Designing a nanobody against an LprI domain protein

The target is the lysozyme inhibitor LprI N-terminal domain-containing protein from Legionellaceae.

Target sequence: MLKKLLISVSLLLCSLSAYSMPEEEKAYLANQCHELSQKIDELSTNQTNSCSSLMQESARLVEHGGQFILKEYWFNARTNLHRSYRLLGDANQMNCKTASAILAARKGIDEILEQLYGLE

Starting nanobody, numbered sequentially along the chain: DVQLVESGGGLVQAGGSLRLSCAASGFTVSRYTMYWGRQAPGKGREWVSFILSRGNYTAYASSVKGRFTISRDNAKNTLYLQMNNLKPEDTALYYCAKGYLRRGERVYSWGQGTQVTVSS

All structures and binding outcomes here are computed rather than measured, and may be mistaken.

1. The binder's Y32, in CDR1, touches target G118 and hydrogen-bonds to E120. Its R106, in CDR3, contacts target M21, W74 and L116 and forms a salt bridge with E25. Is a candidate with Y32→H and R106→K predicted to bind worse than the start? Result: No, about equally, so the start remains the incumbent. H32 only grazes the target and K106 lacks the salt bridge, but new backbone hydrogen bonds to target Y19 and S15 may compensate.

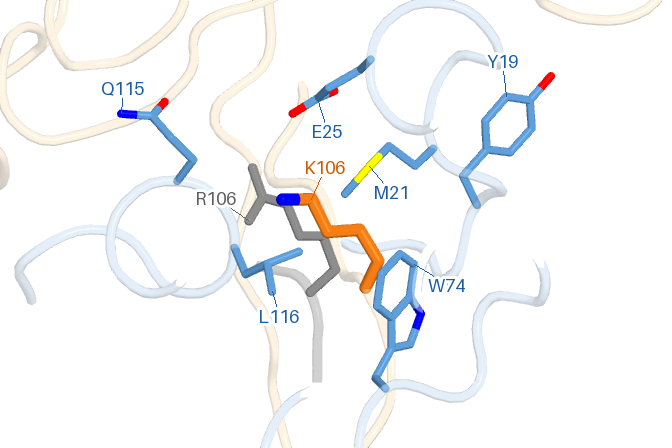
R106→K, with the old side chain gray, the new one orange, and target residues including E25 and W74 blue. Dashes in these pictures mark polar contacts in a single prediction; the text follows the consensus of the predictions, so the two can differ.

2. In CDR2, S53 hydrogen-bonds to target Q115; in CDR3, Y100 rests against target Y117. Do S53→T and Y100→W cost any predicted binding? Result: No, binding gains, and both are carried forward. T53 keeps the bonds and reaches target L119, while W100 makes only faint contact. Threonine's extra methyl plausibly suits the leucine, though neither substitution is tested alone.

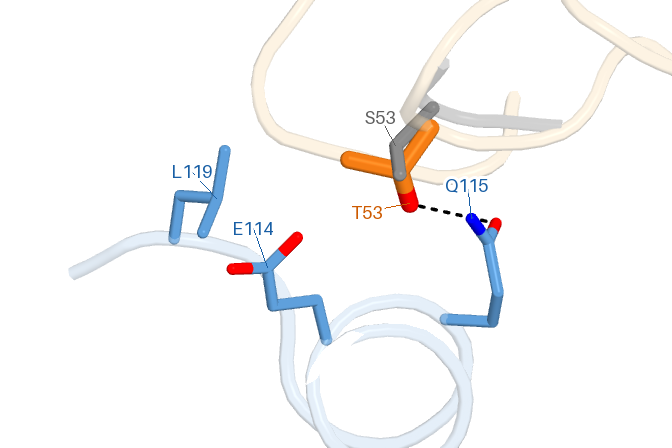
S53→T beside target E114, Q115 and L119.

3. CDR2's Y57 hydrogen-bonds to target E24 and lies against Y28, while CDR3's Y108 meets target Y19. Do Y57→K and Y108→R leave predicted binding better or worse? Result: Far worse, and the incumbent stays. The binder cannot be placed reliably, so its contacts are unknown. Flexible, charged chains may be poor replacements for rings that meet other rings.

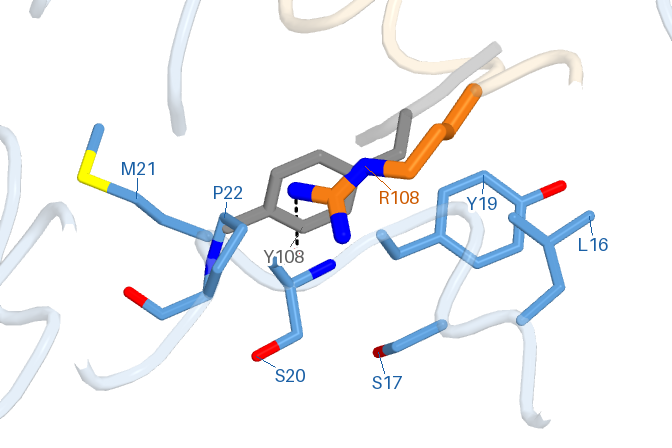
Y108→R with target Y19, S20 and M21.

4. CDR2's R54 forms salt bridges with target E111 and E114, as binder R106 does with E25. With R54→S and R106→N, is the candidate expected to hold on as well? Result: No, far less well. S54 merely brushes target Q115, and N106 meets W74 and the Y19 backbone. Losing both positive charges opposite these glutamates is a likely cause.

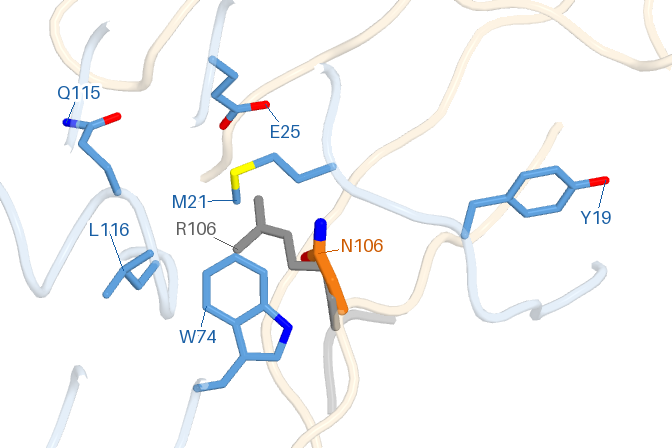
R106→N with target Y19, E25 and W74.

5. CDR2's L52 sits among target E25, Y28 and Q115, while binder Y57 bonds to E24. Is the L52→H, Y57→I candidate predicted to bind worse than the incumbent? Result: Yes, worse. H52 adds hydrogen bonds to target E25 and Q115, but I57 loses E24 and binder R106 loses its salt bridge. The new bonds apparently do not repay those losses.

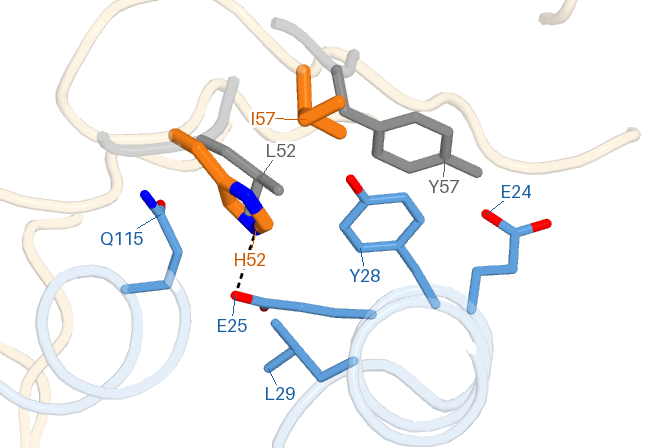
L52→H and Y57→I with target E24, E25, Y28 and Q115.

6. CDR3's L101 nestles against target W74, L116 and Y117, sharing a backbone hydrogen bond with L116. Does L101→Y cost any predicted binding? Result: Yes, binding is lost. Tyrosine reaches target R78 but gives up L116, bond included. The ring is probably too bulky to sit as leucine does.

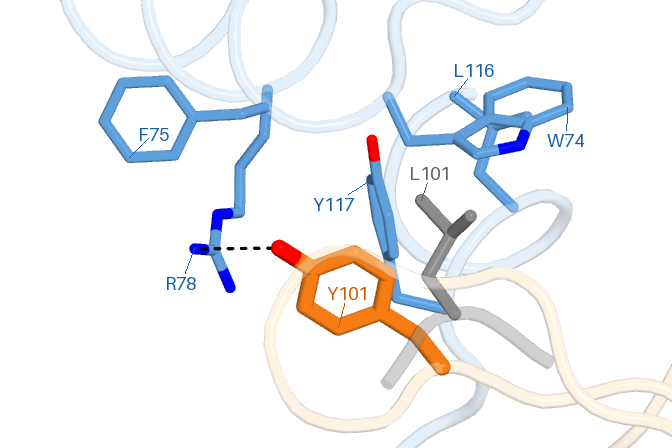
L101→Y with target W74, R78, L116 and Y117.

7. CDR2's F50 covers target P22, E24 and E25, and binder L101 occupies the W74, L116 and Y117 patch. Do F50→I and L101→Y leave modelled binding better or worse? Result: Far worse. I50 loses target E24, Y101 retains only Y117, and the bonds from binder Y57 to E24 and R106 to E25 disappear. The drop exceeds that of L101→Y alone, suggesting that the F50 ring matters.

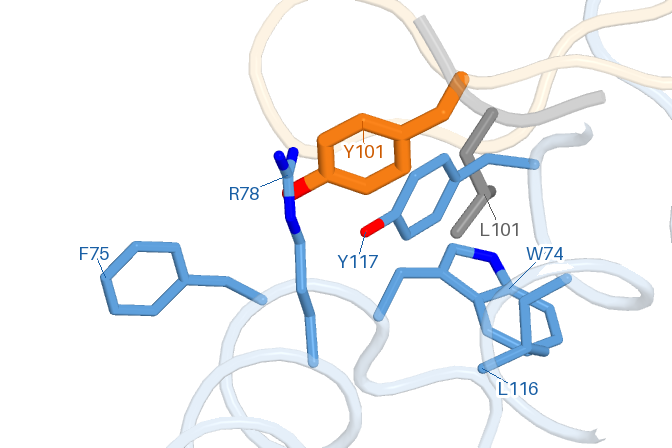
L101→Y in this candidate, with target W74, L116 and Y117.

8. G104, in CDR3, only skims target W74. Is the G104→D candidate predicted to hold on as well as the incumbent? Result: Yes, and even better, so it takes over. D104 lies against target W74 and F75 and forms a salt bridge with R78, while the binder's R103 backbone gains a bond to Y117. Aspartate seems to supply both packing and a complementary charge.

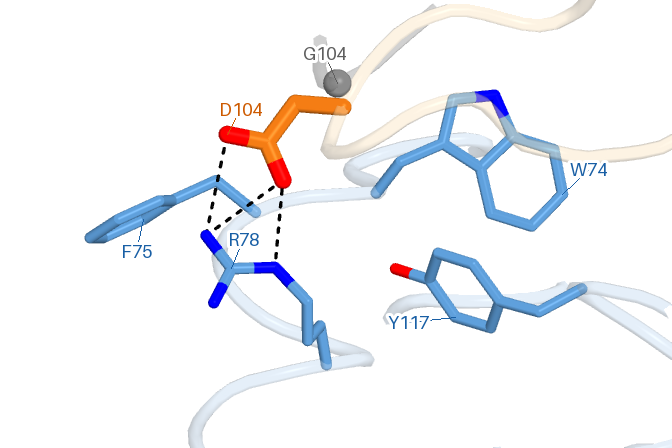
G104→D with target W74, F75 and R78.

9. CDR1's T33 hydrogen-bonds to the target's Q115 backbone, and binder D104 pairs with R78. Is the T33→N, D104→N candidate computed to bind worse? Result: Yes, worse. N33 adds a bond to target E25, but N104 loses W74 and holds R78 by just a hydrogen bond. This fits a need for negative charge at 104, although T33→N may contribute.

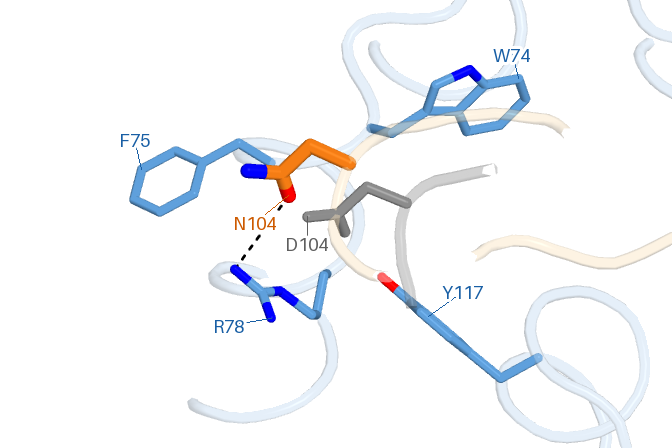
D104→N with target W74, F75 and R78.

10. Binder F50 and Y57 together contact target P22, E24, E25 and Y28. Do F50→H and Y57→T cost any predicted binding? Result: Yes, a great deal. The binder shifts: H50 bonds to target Q115, T57 scarcely reaches E111, and CDR1 loses contacts with G118 and L119. The two original rings may help seat the whole nanobody.

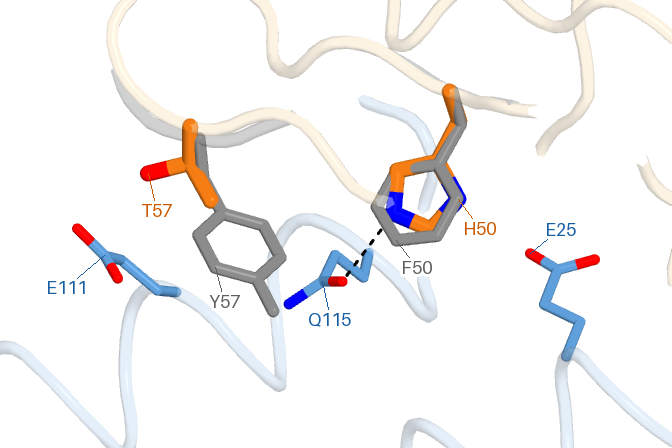
F50→H and Y57→T near target E25, E111 and Q115, with the old binder overlaid on the new pose.

11. Binder Y108 leans on target Y19 and hydrogen-bonds to the S20 backbone. Does Y108→M leave predicted binding better or worse? Result: Neither; it looks about equal, and the incumbent stays. M108 keeps target Y19 but loses the bond, while binder R106 gains one to the Y19 backbone. A sizeable nonpolar side chain seems sufficient here.

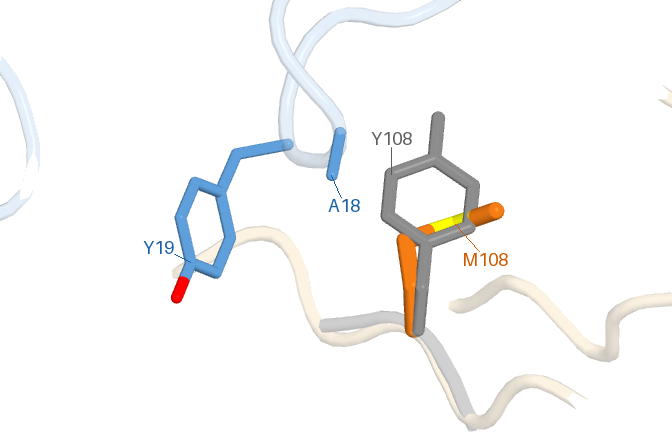
Y108→M near target A18 and Y19, with the old binder overlaid on the new pose.

12. CDR1's R31 bonds to the backbones of target L119 and E120, and CDR3's R103 uses its own backbone to bond to target Y117. With R31→S and R103→G, is the candidate expected to hold on as well? Result: Yes, and even better; it becomes the incumbent. S31 keeps the L119 bond and rests against E120, while G103 keeps the Y117 bond. Neither arginine side chain seems needed, but the contacts do not clearly explain the gain.

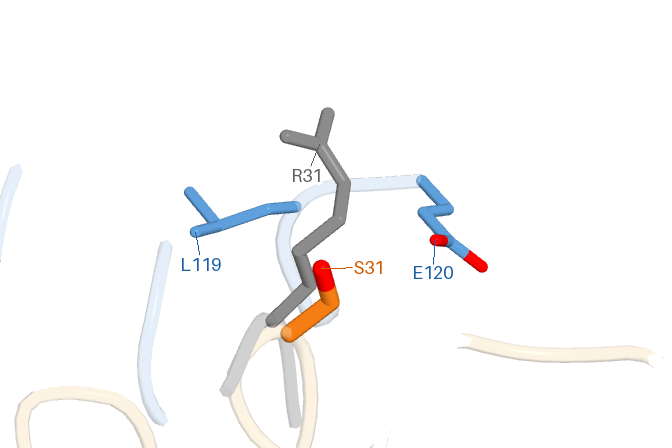
R31→S with target L119 and E120.

13. Binder Y57 bonds to target E24, and binder L101 to the L116 backbone. Is the Y57→F, L101→Y candidate predicted to bind worse? Result: Yes, far worse. F57 still touches target Y28, and Y101 touches W74 and L116, but both bonds vanish. L101→Y alone costs less on an earlier incumbent, hinting that the Y57 hydroxyl matters too.

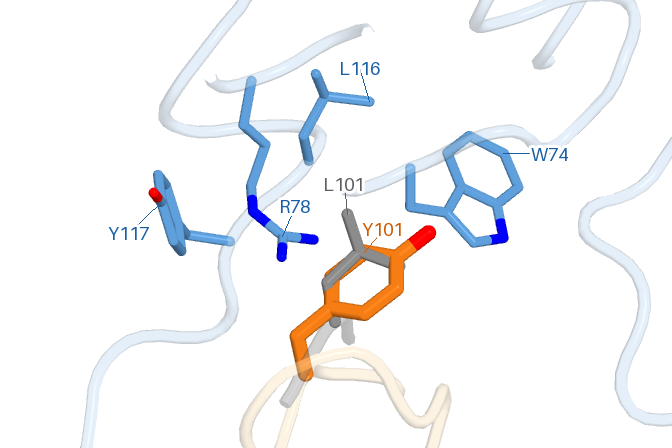
L101→Y beside target W74, L116 and Y117.

14. Binder T53 bonds to target Q115 and touches L119, while binder W100 only grazes L116 and Y117. Do T53→I and W100→P cost any modelled binding? Result: Yes, the loss is large. I53 packs more widely but loses the side-chain bond to Q115. P100 hardly meets the target, and neighboring L101 loses target W74 and its L116 bond. Proline may distort the loop, though either substitution could be responsible.

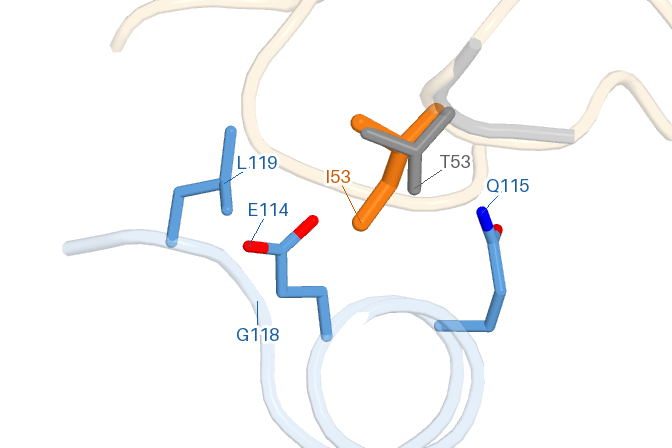
T53→I with target E114, Q115, G118 and L119.

15. Binder L52 meets target E25, Y28 and Q115, and binder L101 meets W74, L116 and Y117. Do L52→Y and L101→I leave predicted binding better or worse? Result: Far worse. Both positions keep their partners, and Y52 adds target L29, so local contacts do not explain it. Binder F50, G103 and D104 lose some contacts, perhaps because the new shapes displace them.

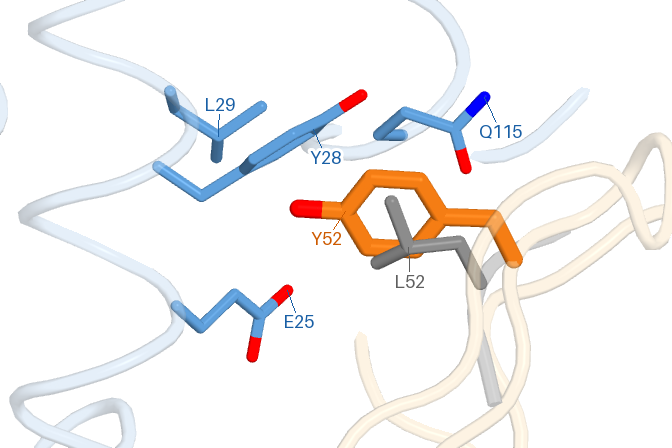
L52→Y with target E25, Y28, L29 and Q115.

16. Binder Y32 lies against target G118 and E120, and binder L101 against the W74 patch. With Y32→R and L101→V, is the candidate predicted to hold on as well? Result: No, less well. R32 gains a salt bridge to target E120 and V101 keeps leucine's partners, but binder T28 and S31 lose contacts with E120. Arginine may compete with them, or valine may fill the patch less fully.

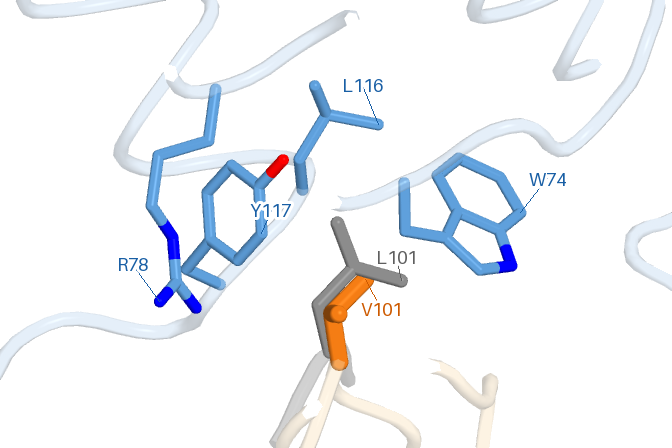
L101→V with target W74, L116 and Y117.

17. Binder Y32 again starts against target G118 and E120, with binder L101 bonded to L116. Is the Y32→A, L101→F candidate expected to bind worse? Result: Yes, worse. A32 has no lasting contact, and F101's backbone bond moves to target G118. Binder T28 and S31 also lose bonds, suggesting a looser CDR1.

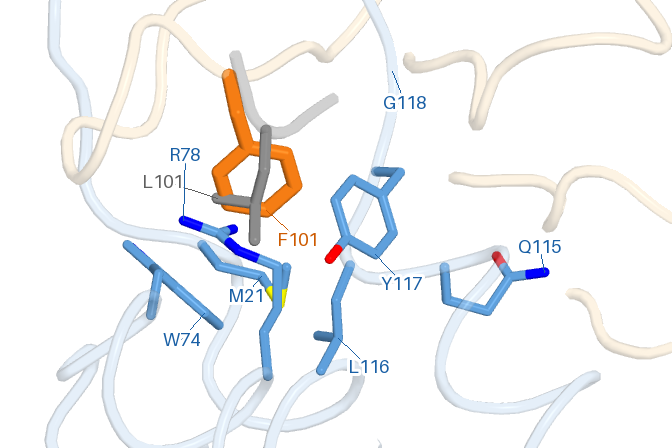
L101→F with target W74, L116, Y117 and G118.

18. Binder R54 touches target E111 and pairs with E114, while binder Y108 meets Y19 and the S17 backbone. Do R54→S and Y108→G cost any predicted binding? Result: Yes, very much. No dependable placement emerges from which to read contacts. Removing a charge pair and a packing surface together is the probable cause.

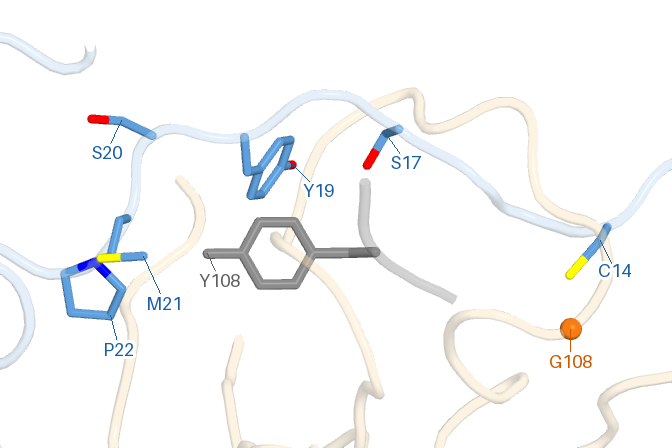
Y108→G near target S17, Y19 and S20, with the candidate overlaid on the earlier design's pose.

The best design is candidate 12, which carries R31→S, S53→T, Y100→W, R103→G and G104→D. It is predicted to bind far better than the start, with a confidently modelled interface.

Final sequence: DVQLVESGGGLVQAGGSLRLSCAASGFTVSSYTMYWGRQAPGKGREWVSFILTRGNYTAYASSVKGRFTISRDNAKNTLYLQMNNLKPEDTALYYCAKGWLRGDERVYSWGQGTQVTVSS

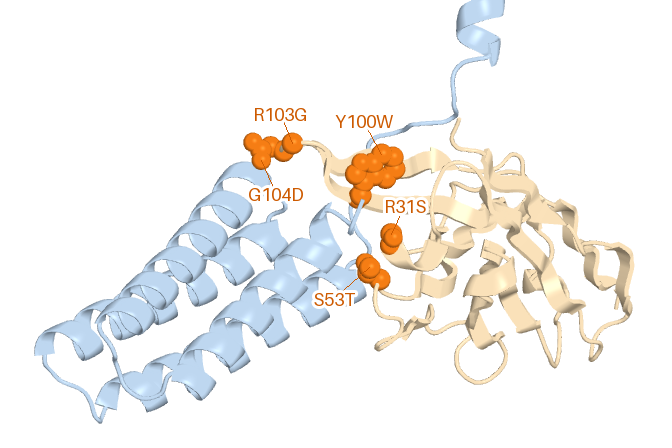
The final complex, with the target pale blue, the binder pale orange and side chains that differ from the start as orange spheres.

What does this target want from a binder? In CDR3, the predictions favor leucine at 101 against target W74, L116 and Y117, and aspartate at 104 opposite target R78. Position 108 accepts tyrosine or methionine against target Y19. Single substitutions support all three preferences.

The remaining evidence comes from paired substitutions and is less certain. In CDR2, the predictions favor aromatic F50 and Y57 with leucine at 52 along target E24, E25 and Y28, threonine at 53 for target Q115 and L119, and arginine at 54 facing target E111 and E114. Small residues suffice at binder positions 31 and 103, which bond through their backbones.

The predictions argue against replacing binder L101, stripping the CDR2 rings, putting proline at 100, or neutralizing the charges at 54 and 104. They also caution against valuing a new contact without asking what its neighbors lose.